Researcher: The target is a Nocardia protein containing a resolvase/invertase-type recombinase catalytic domain, and the binder is a 94-residue minibinder.

The target sequence, possibly one domain of the protein: MRPVAVGYLHRGVSGVRQPWDEEQIRSLARRFGYNLAKIVTFGEGTDAPTRRLCTVVARMHAAAVITPSVLHFDTAEIPAELIRVAAVVTVDTQSTYARTG

The starting binder: QESIELFLDLSEYPSVDSLKKDIEEGKKNAEESFGLELYGLSVSGEIEEEDGKPILIVEFTPVPLSEESKLKKSPEEKINEILEEAKKYIKKLQ

In silico complex, binder last:
């Protein structure tokens, strides 16, 4: 059974590279053995983005969130709230940060 | 079959045209990342209100070209419908 992943990117961070970032999320999910359910994209005005992402993770029963880099998070760090409910996989380093909760 | 979702805070858009530009950009990005030669797109939209903030969620789902003719409405028609619904929330400054 392949675990479910949700892709995530911030549109302002991706900029003109957004199609590339989307493709890279998809490619890494495939290589790492995830079933990629969807890629969610937020803009600069998205309120409480970490909470919204956690809601998507719960709704999709995702084991992991795949993102182009930690720069897509507001603080440029993996949010504690998120890593408590899902692993985080970063495309730029091809790294998996294990779920803490 | 994965989709791409745009979360768009309607309170941040000064005009329907600026919203349309962002939705069309999202459509172009999705088409490029899925591969235009292999897929058409199904488009849907839903508006959720939380704490007085109207959030538009636009979803792009790839559809094999062999099945594209089964879509009831074109992506352009769906986007126009979404924009008409969103218009109520954007007119604060007009």
């Amino acid at each position: 059974m392949r675990p479910v992943a949700v892709g995530y990117l911030h549109r302002g961070v991706s900029g003109v590279r957004q199609p590339w970032d989307e493709e890279q999320i998809r490619s890494l999910a495939r290589r790492f053995g995830y079933n990629l359910a969807k890629i969610v994209t937020f803009g600069e005005g998205t309120d409480a983005p970490t909470r919204r992402l956690c809601t998507v993770v719960a709704r999709m029963h995702a084991a992991a969130v795949i993102t182009p880099s930690v720069l897509h998070f507001d603080t440029a760090e993996i949010p504690a709230e998120l890593i408590r409910v899902a692993a985080v996989v970063t495309v730029d380093t091809q790294s998996t940060y294990a779920r803490t909760g | 079959q994965e989709s791409i979702e745009l979360f768009l805070d309607l309170s941040e858009y000064p005009s329907v045209d600026s919203l349309k530009k962002d939705i069309e950009e999202g459509k172009k990005n999705a088409e490029e990342s899925f591969g235009l030669e292999l897929y058409g797109l199904s488009v849907s939209g839903e508006i959720e209100e939380e704490d007085g903030k109207p959030i538009l969620i636009v979803e792009f789902t790839p559809v094999p070209l062999s099945e594209e003719s089964k879509l009831k409405k074109s992506p352009e028609e769906k986007i126009n419908e979404i924009l008409e619904e969103a218009k109520k929330y954007i007119k604060k400054l007009q």

What is the site like?

Modeller: It centres on a target strand running from Lys38 to Phe42, flanked by helices bearing Arg11, Glu22, Arg26 and Arg52. The binder's first strand pairs with it through backbone hydrogen bonds. All structures here are computed, and every effect on binding comes from a calculated interface score rather than an experiment.

Researcher: What happens with tryptophan in place of the binder's Ser33?

Modeller: Predicted affinity is far lower. The serine, on the first helix, rests against target Pro19 and hydrogen bonds to Glu22 and Arg26. The variant cannot be placed reliably, so crowding by the large indole ring is only a possibility.

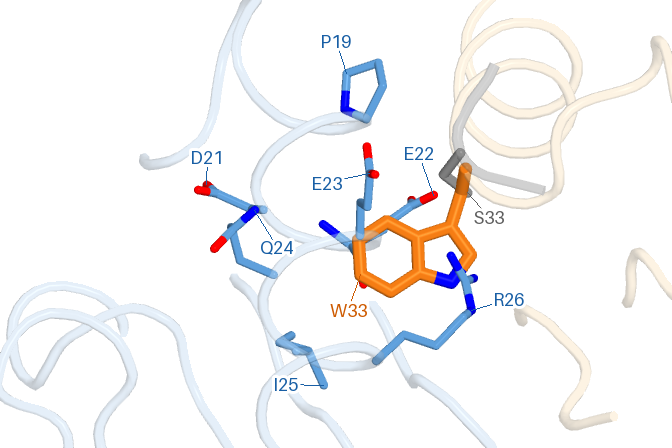
Tryptophan (orange) in place of Ser33 (gray), overlaid on the earlier pose, with target residues including Pro19, Glu22 and Arg26 in blue. In every panel, a dashed line is a polar contact in that particular model; a bond that most other predictions lack is treated as absent in the text.

Researcher: And tyrosine in place of Glu5, with alanine in place of Ser33?

Modeller: That pair is predicted to destabilize the complex greatly. It removes the first strand's salt bridge to target Lys38 and the serine hydroxyl beside target Glu22. Either loss could matter, and no dependable structure emerges.

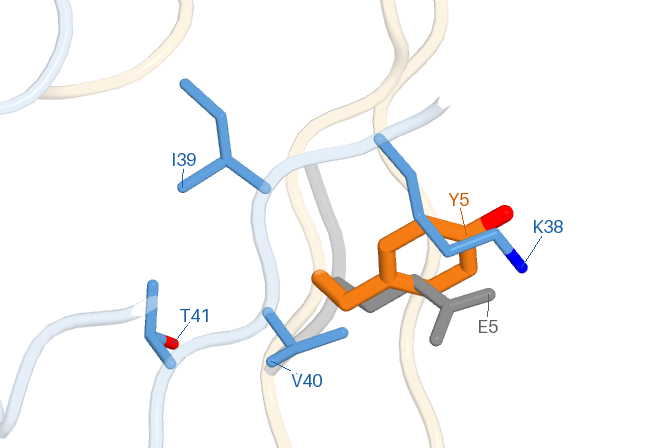
Tyrosine in place of Glu5, overlaid on the earlier pose beside target Lys38 to Thr41.

Researcher: What about leucine in place of both Ile4 and Glu59?

Modeller: The result is far inferior by the score. Binder Ile4 lies against target Glu22, while binder Glu59 only grazes target Lys38. The variant's placement is uncertain, and those modest contacts don't explain so large a drop.

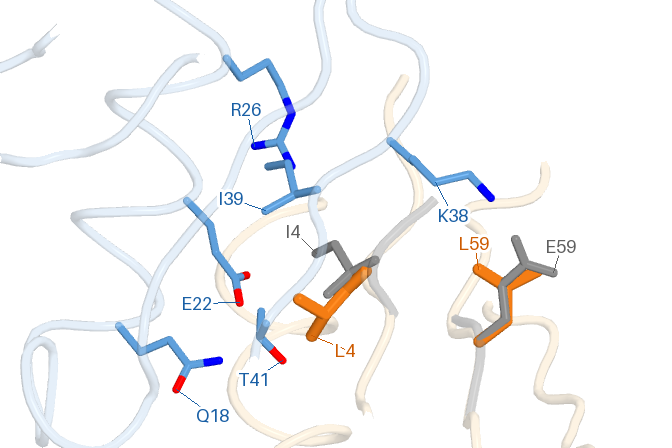
Leucine in place of Ile4 and Glu59, overlaid on the earlier pose near target Glu22, Arg26 and Lys38.

Researcher: Suppose it has isoleucine in place of Glu5 and valine in place of Ile55.

Modeller: The modelled interaction gets weaker. Binder Ile5 keeps the strand pairing but loses the salt bridge to target Lys38 and the contact with Val40, while the shorter Val55 scarcely reaches target Arg52. Binder Ser3 and Glu59 pick up bonds to Lys38, apparently without making up the difference.

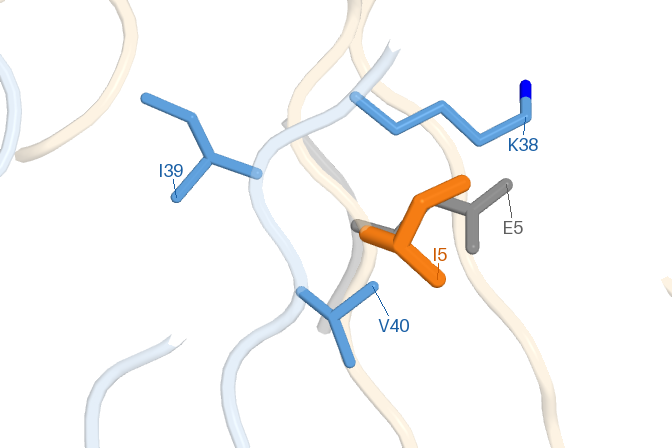
Isoleucine in place of Glu5, with target Lys38, Ile39 and Val40.

Researcher: How does glycine in place of Ile4 fare, with glutamine in place of Phe34?

Modeller: Together they are predicted to diminish binding sharply, leaving no trustworthy pose. Glycine removes the side chain touching target Glu22 and may loosen the strand, while glutamine removes the ring lying against target Arg26.

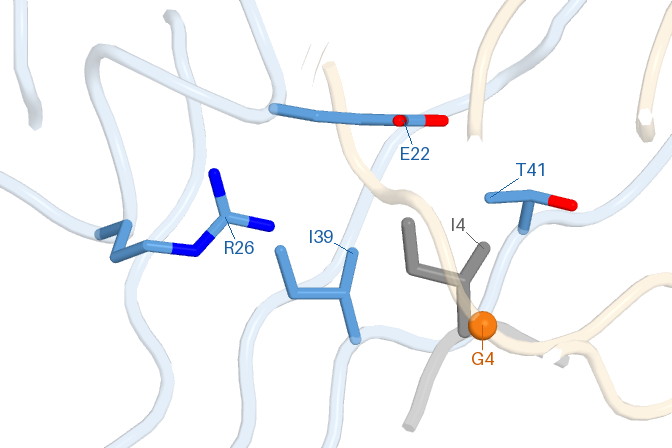
Glycine in place of Ile4, overlaid on the earlier pose near target Glu22, Arg26 and Ile39.

Researcher: And lysine in place of Ile4, with asparagine in place of Asp51?

Modeller: Predicted affinity is higher, making this the best design so far. Binder Lys4 forms a salt bridge with target Glu22, which isoleucine merely touched, despite the positive Arg26 nearby. Binder Asn51, in a loop, brushes target Asp47, where dropping a negative charge may help. Binder Ser3 also gains a backbone bond to target Ala37, though Glu5 loses its contact with target Val40. The salt bridge is a plausible cause, but neither mutation is tested alone. Both carry forward.

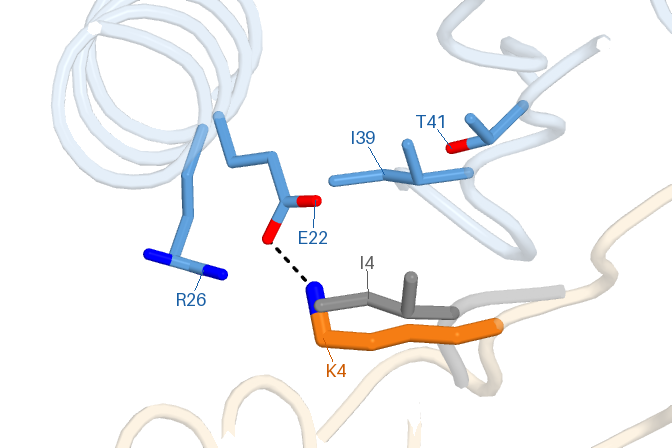
Lysine in place of Ile4, with target Glu22, Arg26, Ile39 and Thr41.

Researcher: On that design, what do leucine in place of Glu2 and tyrosine in place of Glu5 do?

Modeller: The modelled interaction gets much weaker. Binder Glu2 pairs with target Arg26, and Glu5 with target Lys38 and Arg59. Neutral side chains cannot keep those salt bridges, which may be why no convincing arrangement appears.

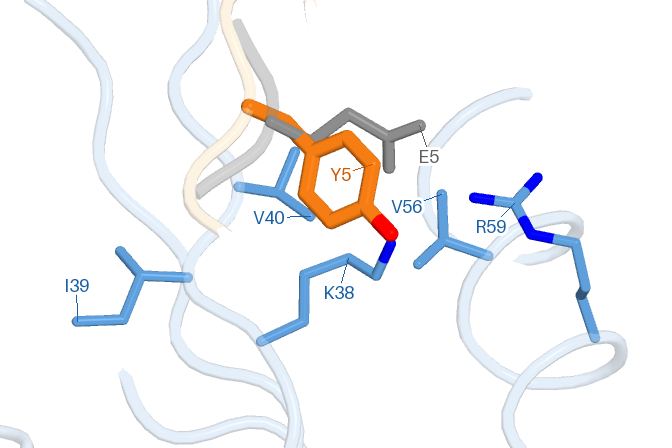
Tyrosine in place of Glu5, overlaid on the earlier pose near target Lys38, Val40 and Arg59.

Researcher: The next step has phenylalanine in place of Leu6 and arginine in place of Asp22.

Modeller: It is far inferior by the score. Both original residues meet target Arg11, the aspartate through a salt bridge. Binder Arg22 puts a like charge there, although binder Glu25 takes over the bridge. The phenylalanine only skims target Thr41, and its neighbour Phe7 loses backbone bonds to target Thr41 and Gly43. Repulsion and disturbed strand pairing may both contribute.

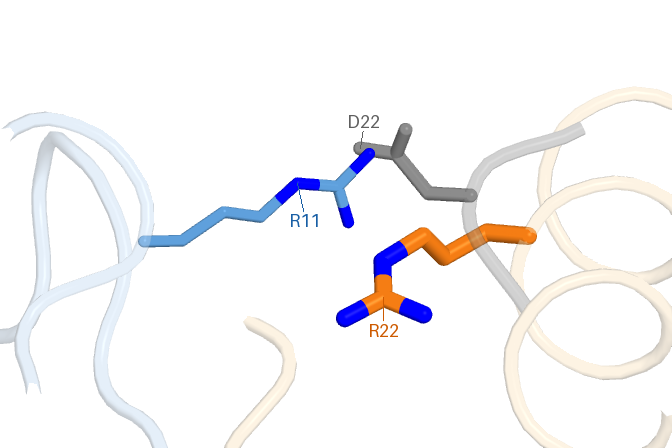
Arginine in place of binder Asp22, with target Arg11.

Researcher: What about glutamate in place of Tyr13?

Modeller: That mutation is predicted to diminish binding. The loop tyrosine lightly touches target Arg11, whereas glutamate finds no lasting partner. Contacts elsewhere shift in both directions, so the cause is unclear.

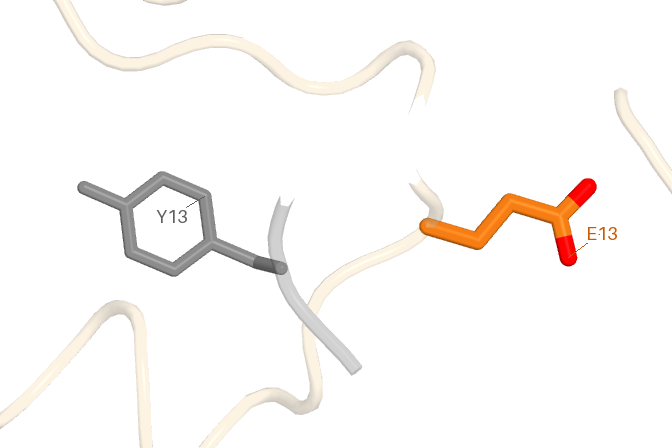
Glutamate in place of Tyr13, with the old binder overlaid on the new pose and no target residue close enough to draw.

Researcher: And isoleucine in place of Glu50?

Modeller: Predicted affinity is much lower. This glutamate, on the binder's second strand, forms a salt bridge with target Arg51. The variant's pose is unreliable, but a hydrocarbon side chain probably suits that charged patch poorly.

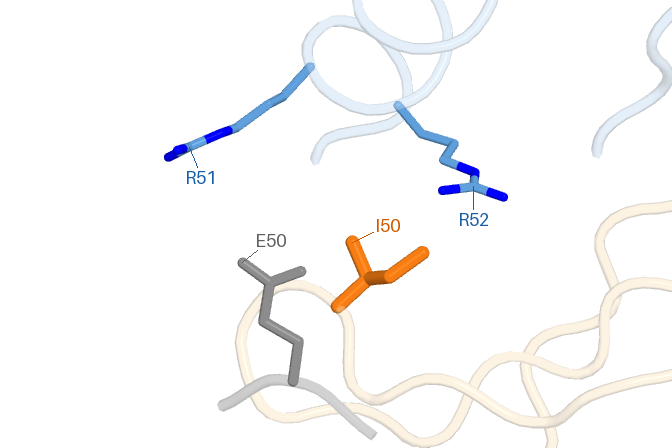
Isoleucine in place of Glu50, with target Arg51 and Arg52.

Researcher: What about methionine in place of Leu6?

Modeller: It is predicted to stabilize the complex and joins the best design so far. Leucine touches target Arg11 and Thr41; methionine keeps the Arg11 contact, and binder Phe7 gains a backbone hydrogen bond to that arginine. A flexible, unbranched chain may accommodate Arg11 better. That is tentative, since binder Asp22 loses its bridge to Arg11 and Phe7 its bond to target Gly43.

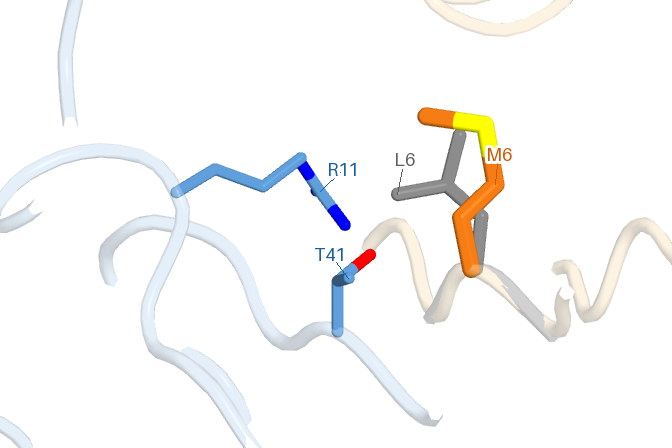
Methionine in place of Leu6, with target Arg11 and Thr41.

Researcher: Next comes tyrosine in place of Glu2, with tryptophan in place of Ser33.

Modeller: The modelled interaction gets weaker. Tyrosine hydrogen bonds to target Asn35 but gives up the Arg26 salt bridge and much of the packing along Leu36 to Ile39. Tryptophan does find room here, against target Glu22, Arg26, Leu36 and Ile39, yet that added contact seems not to compensate.

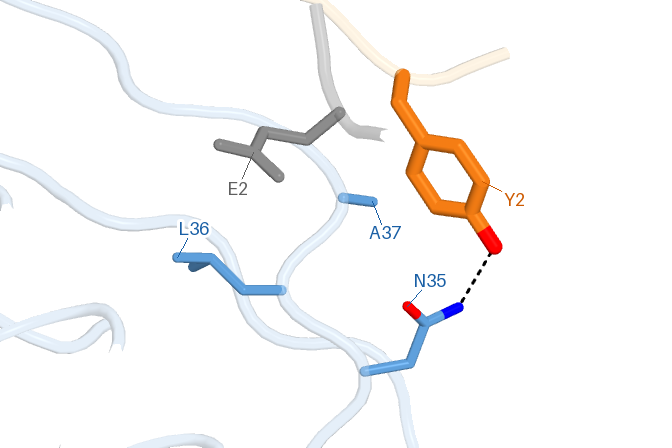
Tyrosine in place of Glu2, with the old binder overlaid on the new pose near target Asn35, Leu36 and Ala37.

Researcher: How about histidine in place of Lys4 and glutamine in place of Glu50?

Modeller: The variant is inferior by the score. Histidine leans on target Ile39 instead of pairing with Glu22. Glutamine hydrogen bonds to target Arg52, where glutamate bridges both Arg51 and Arg52. Largely neutral replacements appear to be poor substitutes for charge pairs, though the two effects cannot be separated.

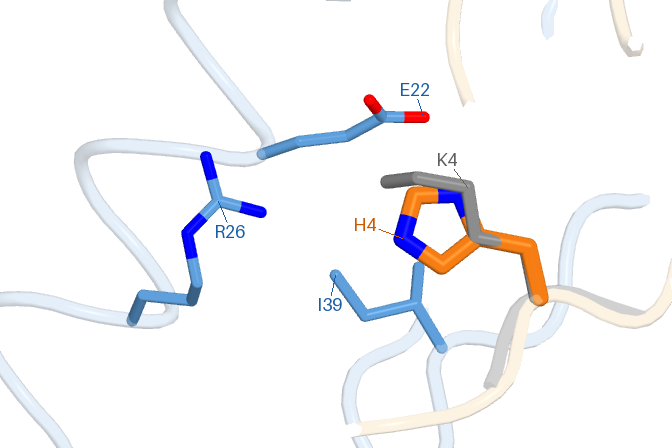
Histidine in place of Lys4, with target Glu22, Arg26 and Ile39.

Researcher: And arginine in place of Glu2, with threonine in place of Asn29?

Modeller: They are predicted to destabilize the complex severely. Binder Arg2 loses the bridge to target Arg26 and only brushes Leu36 and Ala37. Binder position 29 stays in marginal contact with target Gln18, Pro19 and Glu22 either way. That points toward the charge reversal without isolating it.

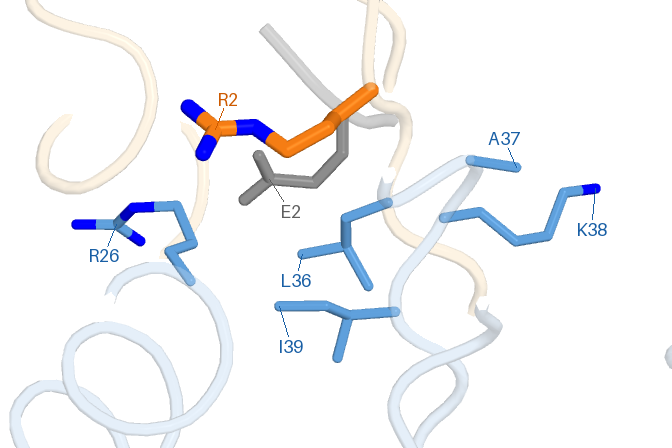
Arginine in place of Glu2, with target Arg26 and Leu36 to Ile39.

Researcher: What follows from arginine in place of Glu5 and histidine in place of Glu12?

Modeller: Predicted affinity is far lower, and the binder has no well-defined placement. Arginine would bring positive charge to where Glu5 meets target Lys38 and Arg59, so repulsion is plausible. Altering binder Glu12, which rests on target Gly45, may also matter.

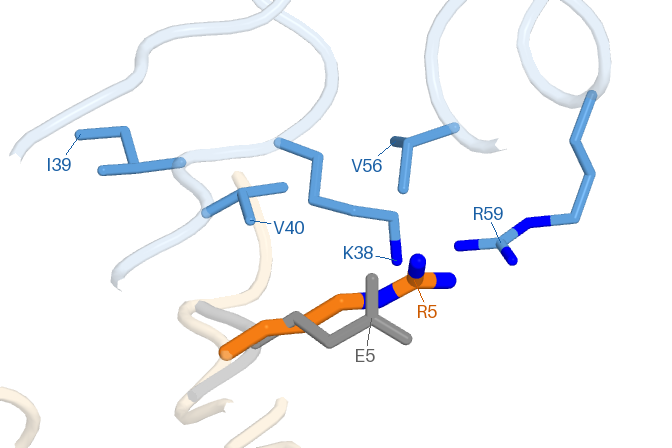
Arginine in place of Glu5, overlaid on the earlier pose near target Lys38, Val40 and Arg59.

Researcher: And serine in place of Asp9, with alanine in place of Leu56?

Modeller: This step is predicted to boost binding, and both mutations enter the best design so far. Aspartate simply sits against target Gly45, while serine also hydrogen bonds to its backbone and removes a negative charge near an acidic loop. Binder Glu12 gains contact with target Glu44, and binder Asn29 bonds to target Glu22. Binder position 56 has no persistent target contact before or after, but could act through the fold.

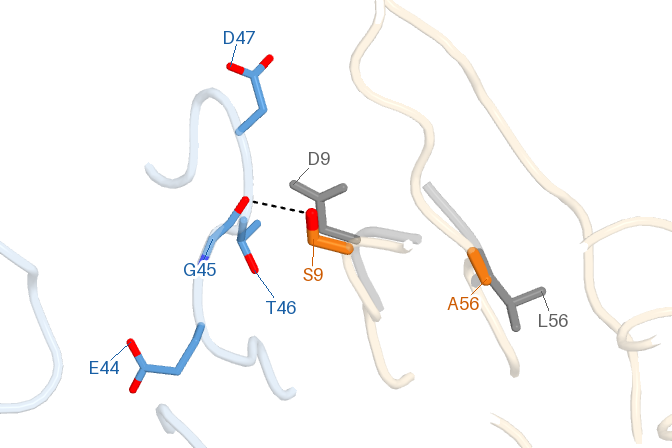
Serine in place of Asp9 and alanine in place of Leu56, with target Glu44 to Asp47.

Researcher: What does isoleucine in place of Phe7 do?

Modeller: The modelled interaction gets weaker. Isoleucine keeps the backbone bonds and still touches target Phe42 and Arg52, but no longer reaches Val40. Binder Ile55 also loses contact with Arg52. The broad aromatic ring probably fills this surface better.

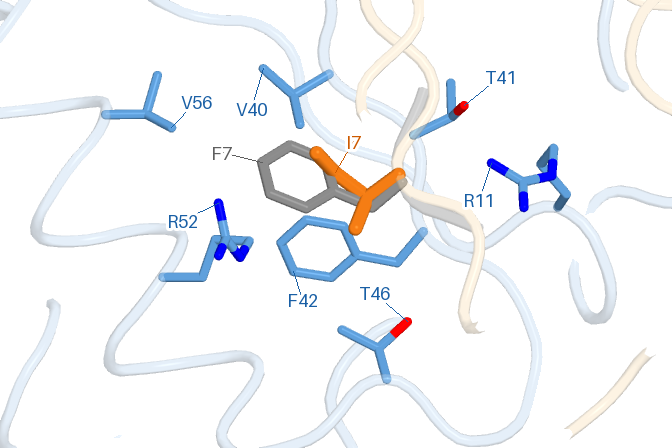
Isoleucine in place of Phe7, with target residues including Val40, Phe42 and Arg52.

Researcher: Which design comes out best overall?

Modeller: The one carrying Lys4, Met6, Ser9, Asn51 and Ala56. It is far superior to the start by the score, and its interface is predicted with confidence.

Its sequence: QESKEMFLSLSEYPSVDSLKKDIEEGKKNAEESFGLELYGLSVSGEIEEENGKPIAIVEFTPVPLSEESKLKKSPEEKINEILEEAKKYIKKLQ

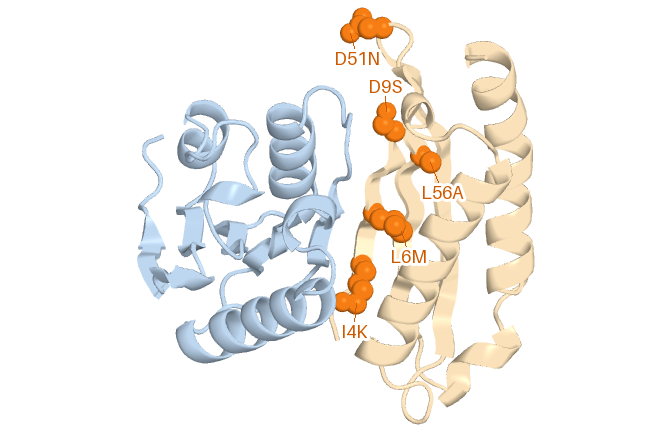
The final complex, with the target pale blue, the binder pale orange and the side chains that differ from the start as orange spheres.

Researcher: So what does this target want from a binder?

Modeller: The predictions favor a strand whose backbone, at binder positions 3, 5 and 7, pairs with target Ala37, Ile39 and Thr41. Around it they favor complementary charges: binder Glu2 for target Arg26, Lys4 for target Glu22, Glu5 for target Lys38 and Arg59, and Glu50 for target Arg51 and Arg52. They also prefer flexible Met6 against target Arg11, aromatic Phe7 over target Val40 and Phe42, and small, polar Ser9 beside target Gly45. Single mutations support the choices at 6, 7 and 50, while those at 2, 4, 5 and 9 rest on paired ones.

In the binder, the predictions favor keeping Tyr13 and avoiding tryptophan at 33, isoleucine at 7, and any mutation that neutralizes or reverses the acids facing the target's basic residues.